# Side-chain replacements in a minibinder against a bacterial cell surface protein

The binder covered a patch of loops and adjoining strands on its target, a bacterial cell surface protein. The loops presented mostly aromatic and other nonpolar side chains, while the strands mixed nonpolar residues with polar ones and a glutamate. The 75-residue minibinder lay against this surface with its second and third helices.

Target sequence: MPKTDINVIKNQSKSILNSKLIATVNVGVNPTAMAITSDSTKLYVANGNNYGIAGSDTVTLIDLKTFMPILTISSGTFNQPYTVTLSKDETKAYVTNSNAATISIIDTATNQVTGTIDGFNGPSGMVITPDGTKAYVNNYGASTAIPSGSGNTVSVVDLVGEKIIEEITLSEYTQAAAPAAIAISPKGDFVYTANYTNGEPWQGTLSKISTVTNTVVDTIGGAPFLASSPFLFGMFAIKFDASGKFAYLTNFGSNNFAPYGTTVCVIDLEQKTQSALIELGIQPSGFDITPDGLYGFVSNYNTLYSSGAPNYTGLTAGQGTVNIIDLATNLLVPITINVGQSPGAILMSPDGKYAFVSNYTANTVSVISVYGE

Starting binder sequence: MLEKIKEALKKAPEVKTLEEMDKFLAEIFKLLKEAREEIDKMPDSDEKEEDEFELNELRAEDYEIYKRLWYMLHS

The two are predicted to dock like this:
């Protein structure tokens, strides 16, 4: 390389093409969603329940300077934790108990549970308004409910009073909406739920909720069926771009039978159309966007079953992977990163240095260096 | 019921425009919905489970065809 290529070499050392796995951190059982402090120093990991074995029903705290677990938080209030969400001032962490009617409250100064918010129905996710005073919680339904995915509401929570103040019904059909994921627009004026079902068999939808009126004001997907309409099913994650004009949704599909999802859908929210369809690995699940808005990281869950899910990507059975989307083009960066088994969630560090991937079956968190440092 | 879905899916090569894709998608969804409703009325049985499996396989075929048509008509 000539001396004039030093700037090219320097830029390549910060290239997304250098993205790689740099650490694997042991956590509790069946880790799911995560929350990270705004200073990028601490990660809270929700750990689920596996028949009450050691490490079930906990939250792991990871020191991001060392990539070491430094604390396991236990509480009798935990019942299959699913998500952790920090308050805007980061003085509290909220843990959804997906097999219960509660959210547990952790004081982040002591890392002790100090109370609960009651009245939910298998809460699975939580988004907080920009002013930090309210939250919207999607009620998927308790994981032990029959049928699974029986929830049909979003609870509005007053975070100052620590109580539910309103319930928003998502579907008037006999079949519940089963809101599996929730996101809030950057301005905080709309909340979207990604619904596994909305009264129509095999058809996922998004419910658009006004945070001003606390009513469902629109539904995206479902009938009428136009070529421009999103094809949504088994969605695991929904994320806005920084402008709030586009949403990214992972089409996970099913765990146990065809069809298995292989795509990320990009939705133009104003037009209510699919503006891009991005083919990835099997069962795209977690999704997050780098702080600079340039790249989307997607986990591919790829859990193989006796039912014979096709190896669509040529990967070995059960290998969890991460793909990276160039969001300017909606094309894949030509690398694939191996992570642990059953990666279900991705979270970018606010400093843009790392992606964290929870590996549900492996009981680990993978640490990816975004630019290969 | 499932045969109607199979016959409709064979028409995918005839789809050349976005308007034709709209009609194709709407027809397939209608047939899938009708088949699901008929299967839901069946008593629990091996026959019901076989029909559910076949319907899921047809949904998988529909998804692959949808992706192919999407890329063809948006490239």
């Amino acid at each position: 390389m000539p001396k004039t290529d030093i700037n090219v070499i320097k830029n390549q050392s910060k290239s997304i093409l250098n993205s790689k796995l740099i650490a694997t951190v042991n956590v509790g059982v069946n880790p799911t969603a995560m929350a990270i402090t705004s200073d990028s120093t601490k990660l809270y990991v929700a750990n689920g329940n596996n028949y009450g074995i050691a490490g079930s029903d906990t939250v792991t705290l990871i020191d991001l300077k060392t990539f070491m677990p430094i604390l396991t938080i236990s509480s009798g209030t935990f019942n299959q934790p699913y998500t952790v969400t920090l308050s805007k001032d980061e003085t509290k962490a909220y843990v959804t108990n997906s097999n219960a009617a509660t959210i547990s409250i952790i004081d982040t100064a002591t890392n002790q549970v100090t109370g609960t918010i009651d009245g939910f129905n298998g809460p699975s996710g939580m988004v907080i308004t920009p002013d930090g005073t309210k939250a919207y919680v999607n009620n998927y339904g308790a994981s032990t409910a029959i049928p699974s995915g029986s929830g049909n509401t979003v609870s509005v929570v007053d975070l100052v009073g620590e109580k539910i103040i309103e319930e928003i019904t998502l579907s008037e059909y006999t079949q519940a909406a089963a809101p599996a994921a929730i996101a809030i627009s950057p301005k905080g004026d709309f909340v979207y739920t990604a619904n596994y079902t909305n009264g129509e068999p095999w058809q996922g939808t998004l419910s658009k909720i006004s945070t001003v009126t606390n009513t469902v004001v629109d539904t995206i997907g479902g009938a009428p069926f136009l070529a421009s309409s999103p094809f949504l099913f088994g969605m695991f994650a929904i994320k806005f771009d920084a402008s709030g004009k586009f949403a990214y949704l992972t089409n996970f599909g099913s765990n146990n039978f065809a069809p298995y999802g292989t795509t990320v859908c990009v939705i133009d929210l104003e037009q209510k159309t699919q503006s891009a369809l991005i083919e990835l690995g099997i069962q795209p699940s977690g999704f997050d966007i780098t702080p600079d808005g340039l790249y989307g990281f997607v986990s591919n869950y790829n859990t193989l079953y006796s039912s014979g899910a096709p190896n669509y990507t040529g990967l070995t059975a059960g290998q969890g992977t991460v793909n990276i989307i160039d969001l300017a083009t909606n094309l894949l960066v030509p690398i694939t990163i191996n992570v642990g088994q059953s990666p279900g969630a991705i979270l970018m560090s606010p400093d843009g240095k790392y992606a964290f991937v929870s590996n549900y079956t492996a009981n680990t968190v993978s640490v990816i260096s975004v630019y290969g440092e | 019921m499932l045969e109607k879905i199979k016959e409709a899916l064979k028409k995918a090569p005839e789809v050349k425009t976005l308007e034709e894709m709209d009609k194709f998608l709407a027809e397939i969804f209608k047939l899938l919905k009708e088949a699901r409703e008929e299967i839901d009325k069946m008593p629990d049985s091996d026959e019901k489970e076989e029909d559910e499996f076949e319907l899921n396989e047809l949904r998988a075929e529909d998804y692959e065809i949808y992706k192919r048509l999407w890329y063809m008509l948006h490239s």

All structures and effects on binding were computed, not measured.

## N to D at position 56

Replacing N with D at position 56 appeared to have no effect on predicted binding. On helix 3, the binder's N56 had only grazed target residues W202, F257, A258 and P259, whereas D56 rested against F257. A negative charge of similar size seemed tolerable here, but N56 was kept.

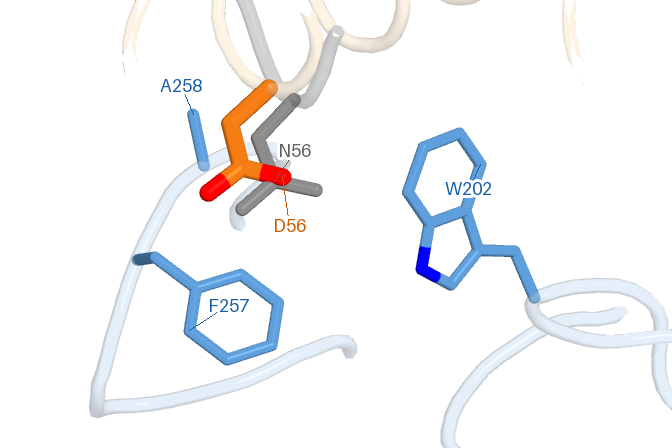
N to D at position 56 near target W202, F257 and A258, with the old side chain gray, the new one orange and target residues blue. The close-ups each come from a single predicted structure, whose polar contacts are dashed; the discussion ignores those that don't recur across predictions.

## K to R at position 67

Modeled next was K to R at position 67, which appeared to impair binding. The binder's K67, on helix 3, had formed a hydrogen bond to target T262 and a salt bridge to target E279. The variant could not be placed reliably. Arginine preserves the charge, so its larger, flatter tip may have fitted poorly. K67 stayed.

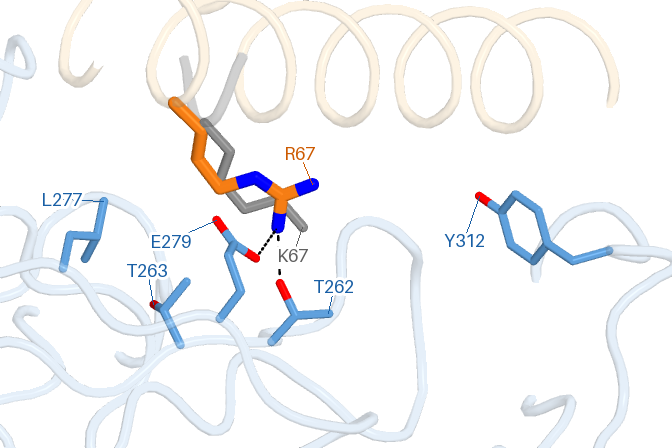
K to R at position 67, with target T262, T263, L277 and E279.

## E to F at position 64

The prediction suggested that E to F at position 64 might make the binder less potent than the best design so far. The binder's E64, on helix 3, had no persistent target contact, and the variant's placement was uncertain, so contacts did not explain the decline. E64 was retained.

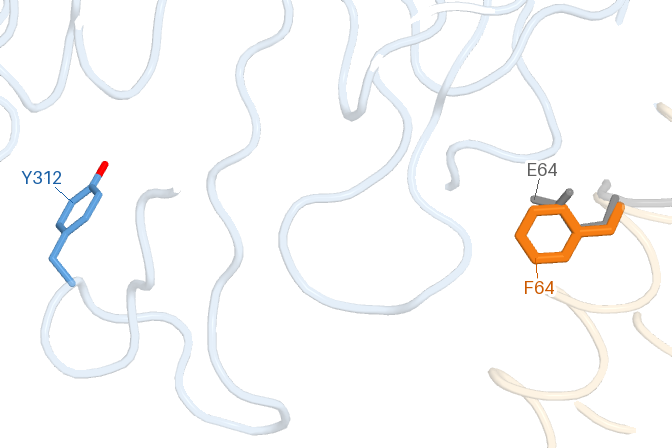
E to F at position 64, with target Y312.

## Y to H at position 71

The variant with Y to H at position 71 had higher predicted affinity than the best design so far. On helix 3, the binder's Y71 had leaned on target L277 and hydrogen-bonded to its backbone. H71 still lay against L277 but bonded to target E279, suggesting that the smaller polar ring suited this acidic neighbor. Binder L18 also gained contact with target A227, and binder K67 with target L277. H71 was carried forward.

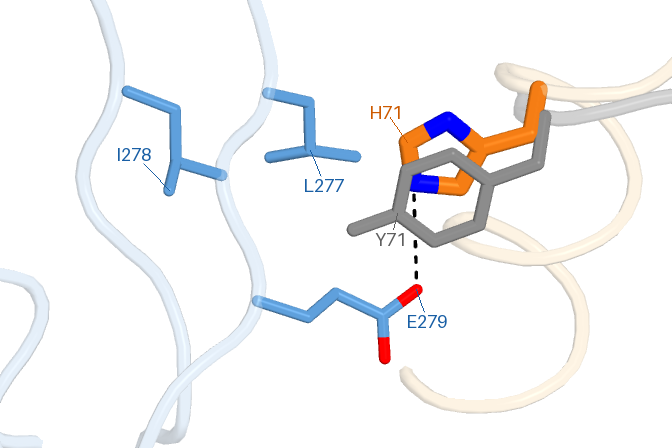
Y to H at position 71, with target L277, I278 and E279.

## M to F at position 21 and E to F at position 49

Our model estimated that M to F at position 21, together with E to F at position 49, boosted binding. On helix 2, the binder's F21 sat against target A227, as methionine had. On helix 3, F49 brushed target Y312, where glutamate had made no lasting contact.

Elsewhere, binder L25 gained packing against target L226 and A227, and binder Y63 against target T263. Binder L18 and R36 lost their packing against target A227 and W202, respectively, and binder K33 lost its salt bridge to target E200. Better nonpolar packing may have helped, but neither replacement could be credited alone. Both were carried forward.

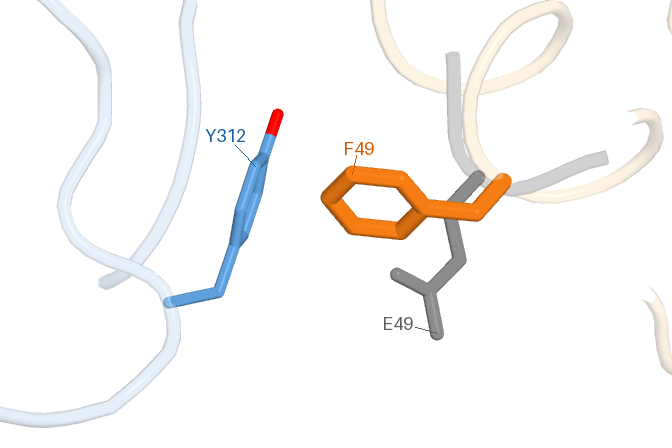
E to F at position 49, with target Y312.

## F to Y at position 49

Replacing F with Y at position 49 appeared to make no difference to computed binding. The binder's faint contact with target Y312 disappeared, as did binder F29's contact with target A223 and a hydrogen bond that binder H71 had by then formed to the target's L277 backbone. Position 49 seemed peripheral enough to accept either ring. F49 remained.

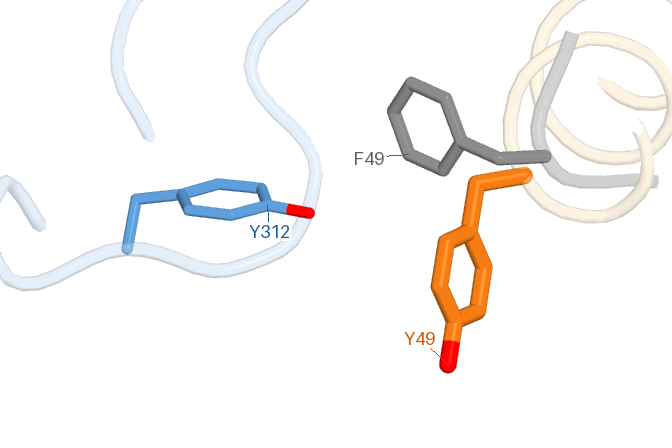
F to Y at position 49, with target Y312.

## R to G at position 59

Modeled here was R to G at position 59, and it appeared to impair binding severely. From helix 3, the binder's R59 had lain against target W202 and P259. Glycine scarcely reached P259, and binder L25 lost contact with target L226. Arginine's long side chain probably served to cover these rings, and glycine may also have loosened the helix. R59 was kept.

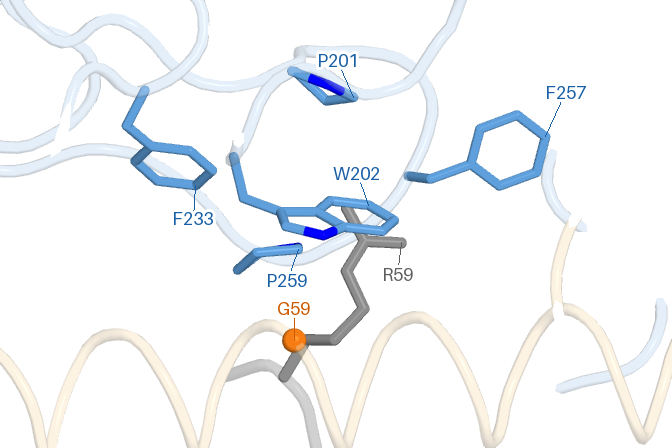
R to G at position 59, with target P201, W202, F233, F257 and P259.

## K to G at position 33

By prediction, K to G at position 33 might leave the binder about as potent as the best design so far. The binder's K33, on helix 2, only skimmed target E200. G33 was in marginal contact with target E200 and W202, while binder F29 gained packing against target F225. The lysine apparently contributed little, but with no advantage to removing it, K33 stayed.

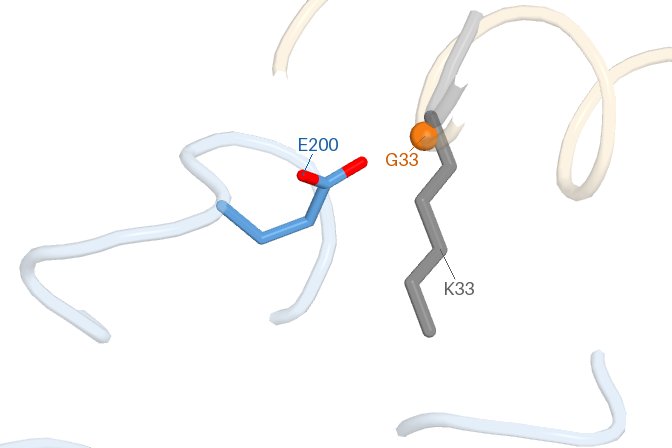
K to G at position 33, with target E200.

## L to M at position 32

The variant with L to M at position 32 was similar in predicted affinity to the best design so far. On helix 2, the binder's L32 had rested on target W202, whereas methionine held no consistent target contact. That packing therefore seemed dispensable. L32 was retained.

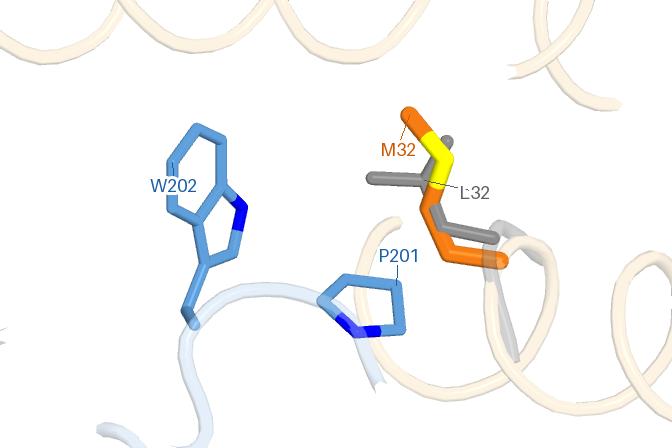
L to M at position 32, with target P201 and W202.

## L to D at position 18

Our model estimated that L to D at position 18 diminished binding. The binder's L18, on helix 2, had only grazed target A227. Aspartate sat more firmly against it, yet binder L25 lost contact with A227 and binder Y66 with target F225. A charge beside this nonpolar loop may have disturbed the surrounding packing. L18 stayed.

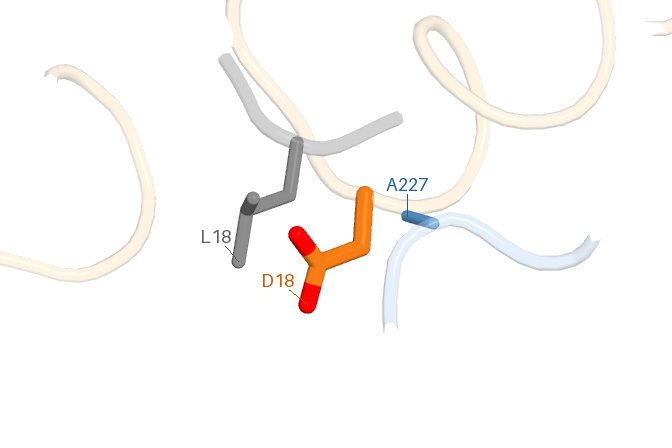
L to D at position 18, with target A227.

## D to F at position 62

Replacing D with F at position 62 appeared to improve predicted binding. On helix 3, the binder's D62 had made no stable target contact, while F62 nestled against target W202 and F231. Binder F29 also exchanged contact with target A223 for F225. The new ring probably covered aromatic surface that a short, charged side chain could not use. F62 was carried forward.

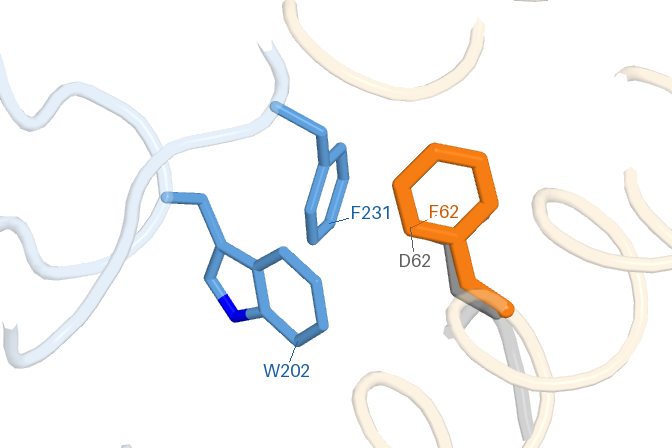
D to F at position 62, with target W202 and F231.

## Y to P at position 66

The replacement modeled in this case, Y to P at position 66, appeared to impair binding greatly. The binder's Y66 had lain against target F225, F231 and L277 and hydrogen-bonded to target Q274. No dependable arrangement emerged for the variant. Proline lacks both the aromatic ring and the hydroxyl, and it may also have distorted helix 3. Y66 was kept.

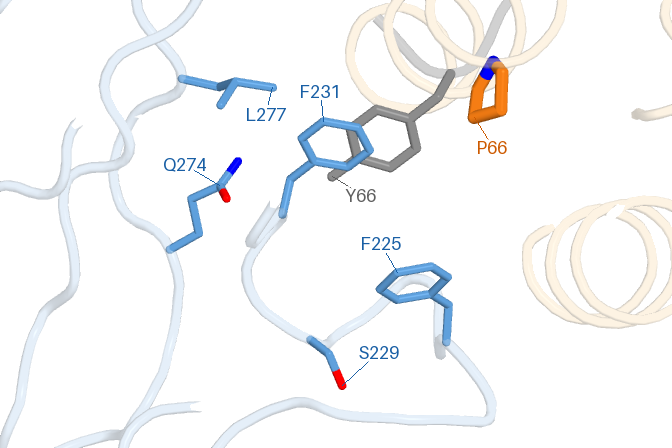
Y to P at position 66, with target F225, F231, Q274 and L277.

## Y to D at position 63

The calculation indicated that Y to D at position 63 might render the binder far less potent than the best design so far. On helix 3, the binder's Y63 had fitted against target F231, F233, G261 and T263, with hydrogen bonds to the T262 and T263 backbone and the T263 side chain. Aspartate merely brushed target F233 and P259.

The binder shifted, separating its F62 from target F231 and costing its Y66 the contacts with target F225 and Q274. Tyrosine seemed to anchor the helix, with a reach and nonpolar surface that aspartate could not supply. Y63 remained.

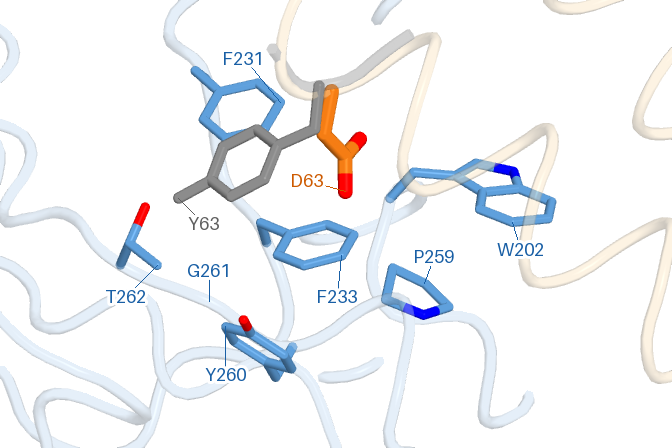
Y to D at position 63, with target F231, F233, P259, G261 and T262.

## L to P at position 25

The variant with L to P at position 25 had much lower predicted affinity than the best design so far. The binder's L25 had covered target F225, L226 and A227, and the model could not settle on a placement with proline. Loss of that nonpolar packing, disruption of helix 2, or both could have been responsible. L25 was retained.

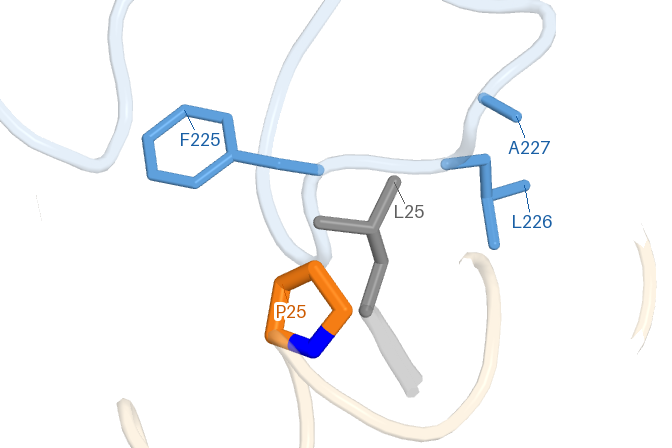
L to P at position 25, with target F225, L226 and A227.

## D to G at position 22 and F to W at position 53

Our model estimated that D to G at position 22, combined with F to W at position 53, sharply diminished binding. On helix 2, the binder's D22 had touched target L226 and hydrogen-bonded to the target's A227 backbone. Its F53, on helix 3, had no sustained target contact. The variant's binding geometry was unresolved. Glycine may have removed a useful bond, or tryptophan may have crowded its neighbors, but their effects were not separated. Neither was kept.

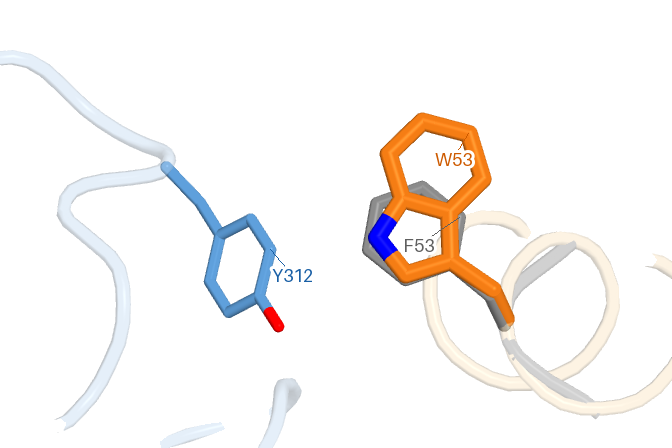
F to W at position 53, with the variant laid onto the earlier design's pose and target Y312 drawn.

## The best design overall

Final binder sequence: MLEKIKEALKKAPEVKTLEEFDKFLAEIFKLLKEAREEIDKMPDSDEKFEDEFELNELRAEFYEIYKRLWHMLHS

The best design combined M to F at position 21, E to F at position 49, D to F at position 62 and Y to H at position 71. It was predicted to bind far better than the starting design, and its interface was modeled with confidence.

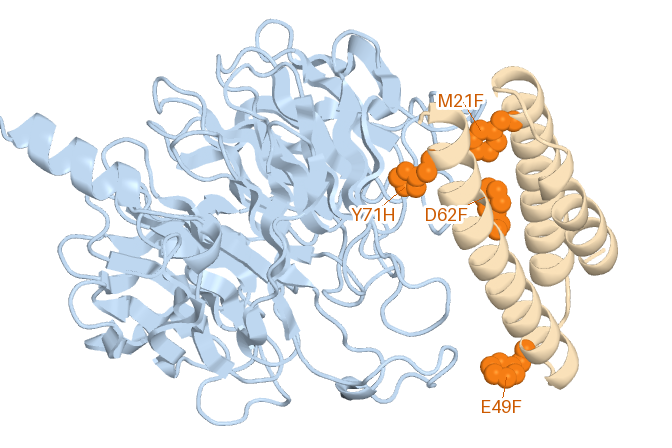
The final complex, with the target pale blue, the binder pale orange and side chains that differ from the start as orange spheres.

## What the predictions favored

The predictions favored aromatic side chains on binder helix 3: F62 against target W202 and F231, and Y63 and Y66 combining ring packing around F231 with hydrogen bonds to target T262, T263 and Q274. A long side chain at binder position 59 covered target W202 and P259. Toward the strands, lysine at 67 and histidine at 71 suited target L277 and E279. Binder W70 also lay along the strands, although it was never varied.

On helix 2, the favored design met the target's F225 to A227 loop with nonpolar F21, L25 and F29, plus a hydrogen bond from D22 to the loop's backbone. The benefit of binder F21 and F49 was seen only as a pair, while positions 32, 33, 49 and 56 tolerated the single replacements tried.

The predictions argued against proline at binder positions 25 and 66, glycine at 59, aspartate at 18 or 63, and glycine at 22 paired with tryptophan at 53. They also disfavored arginine at 67 and phenylalanine at 64, so neither preserving a charge nor adding a ring was enough in itself to suit this surface.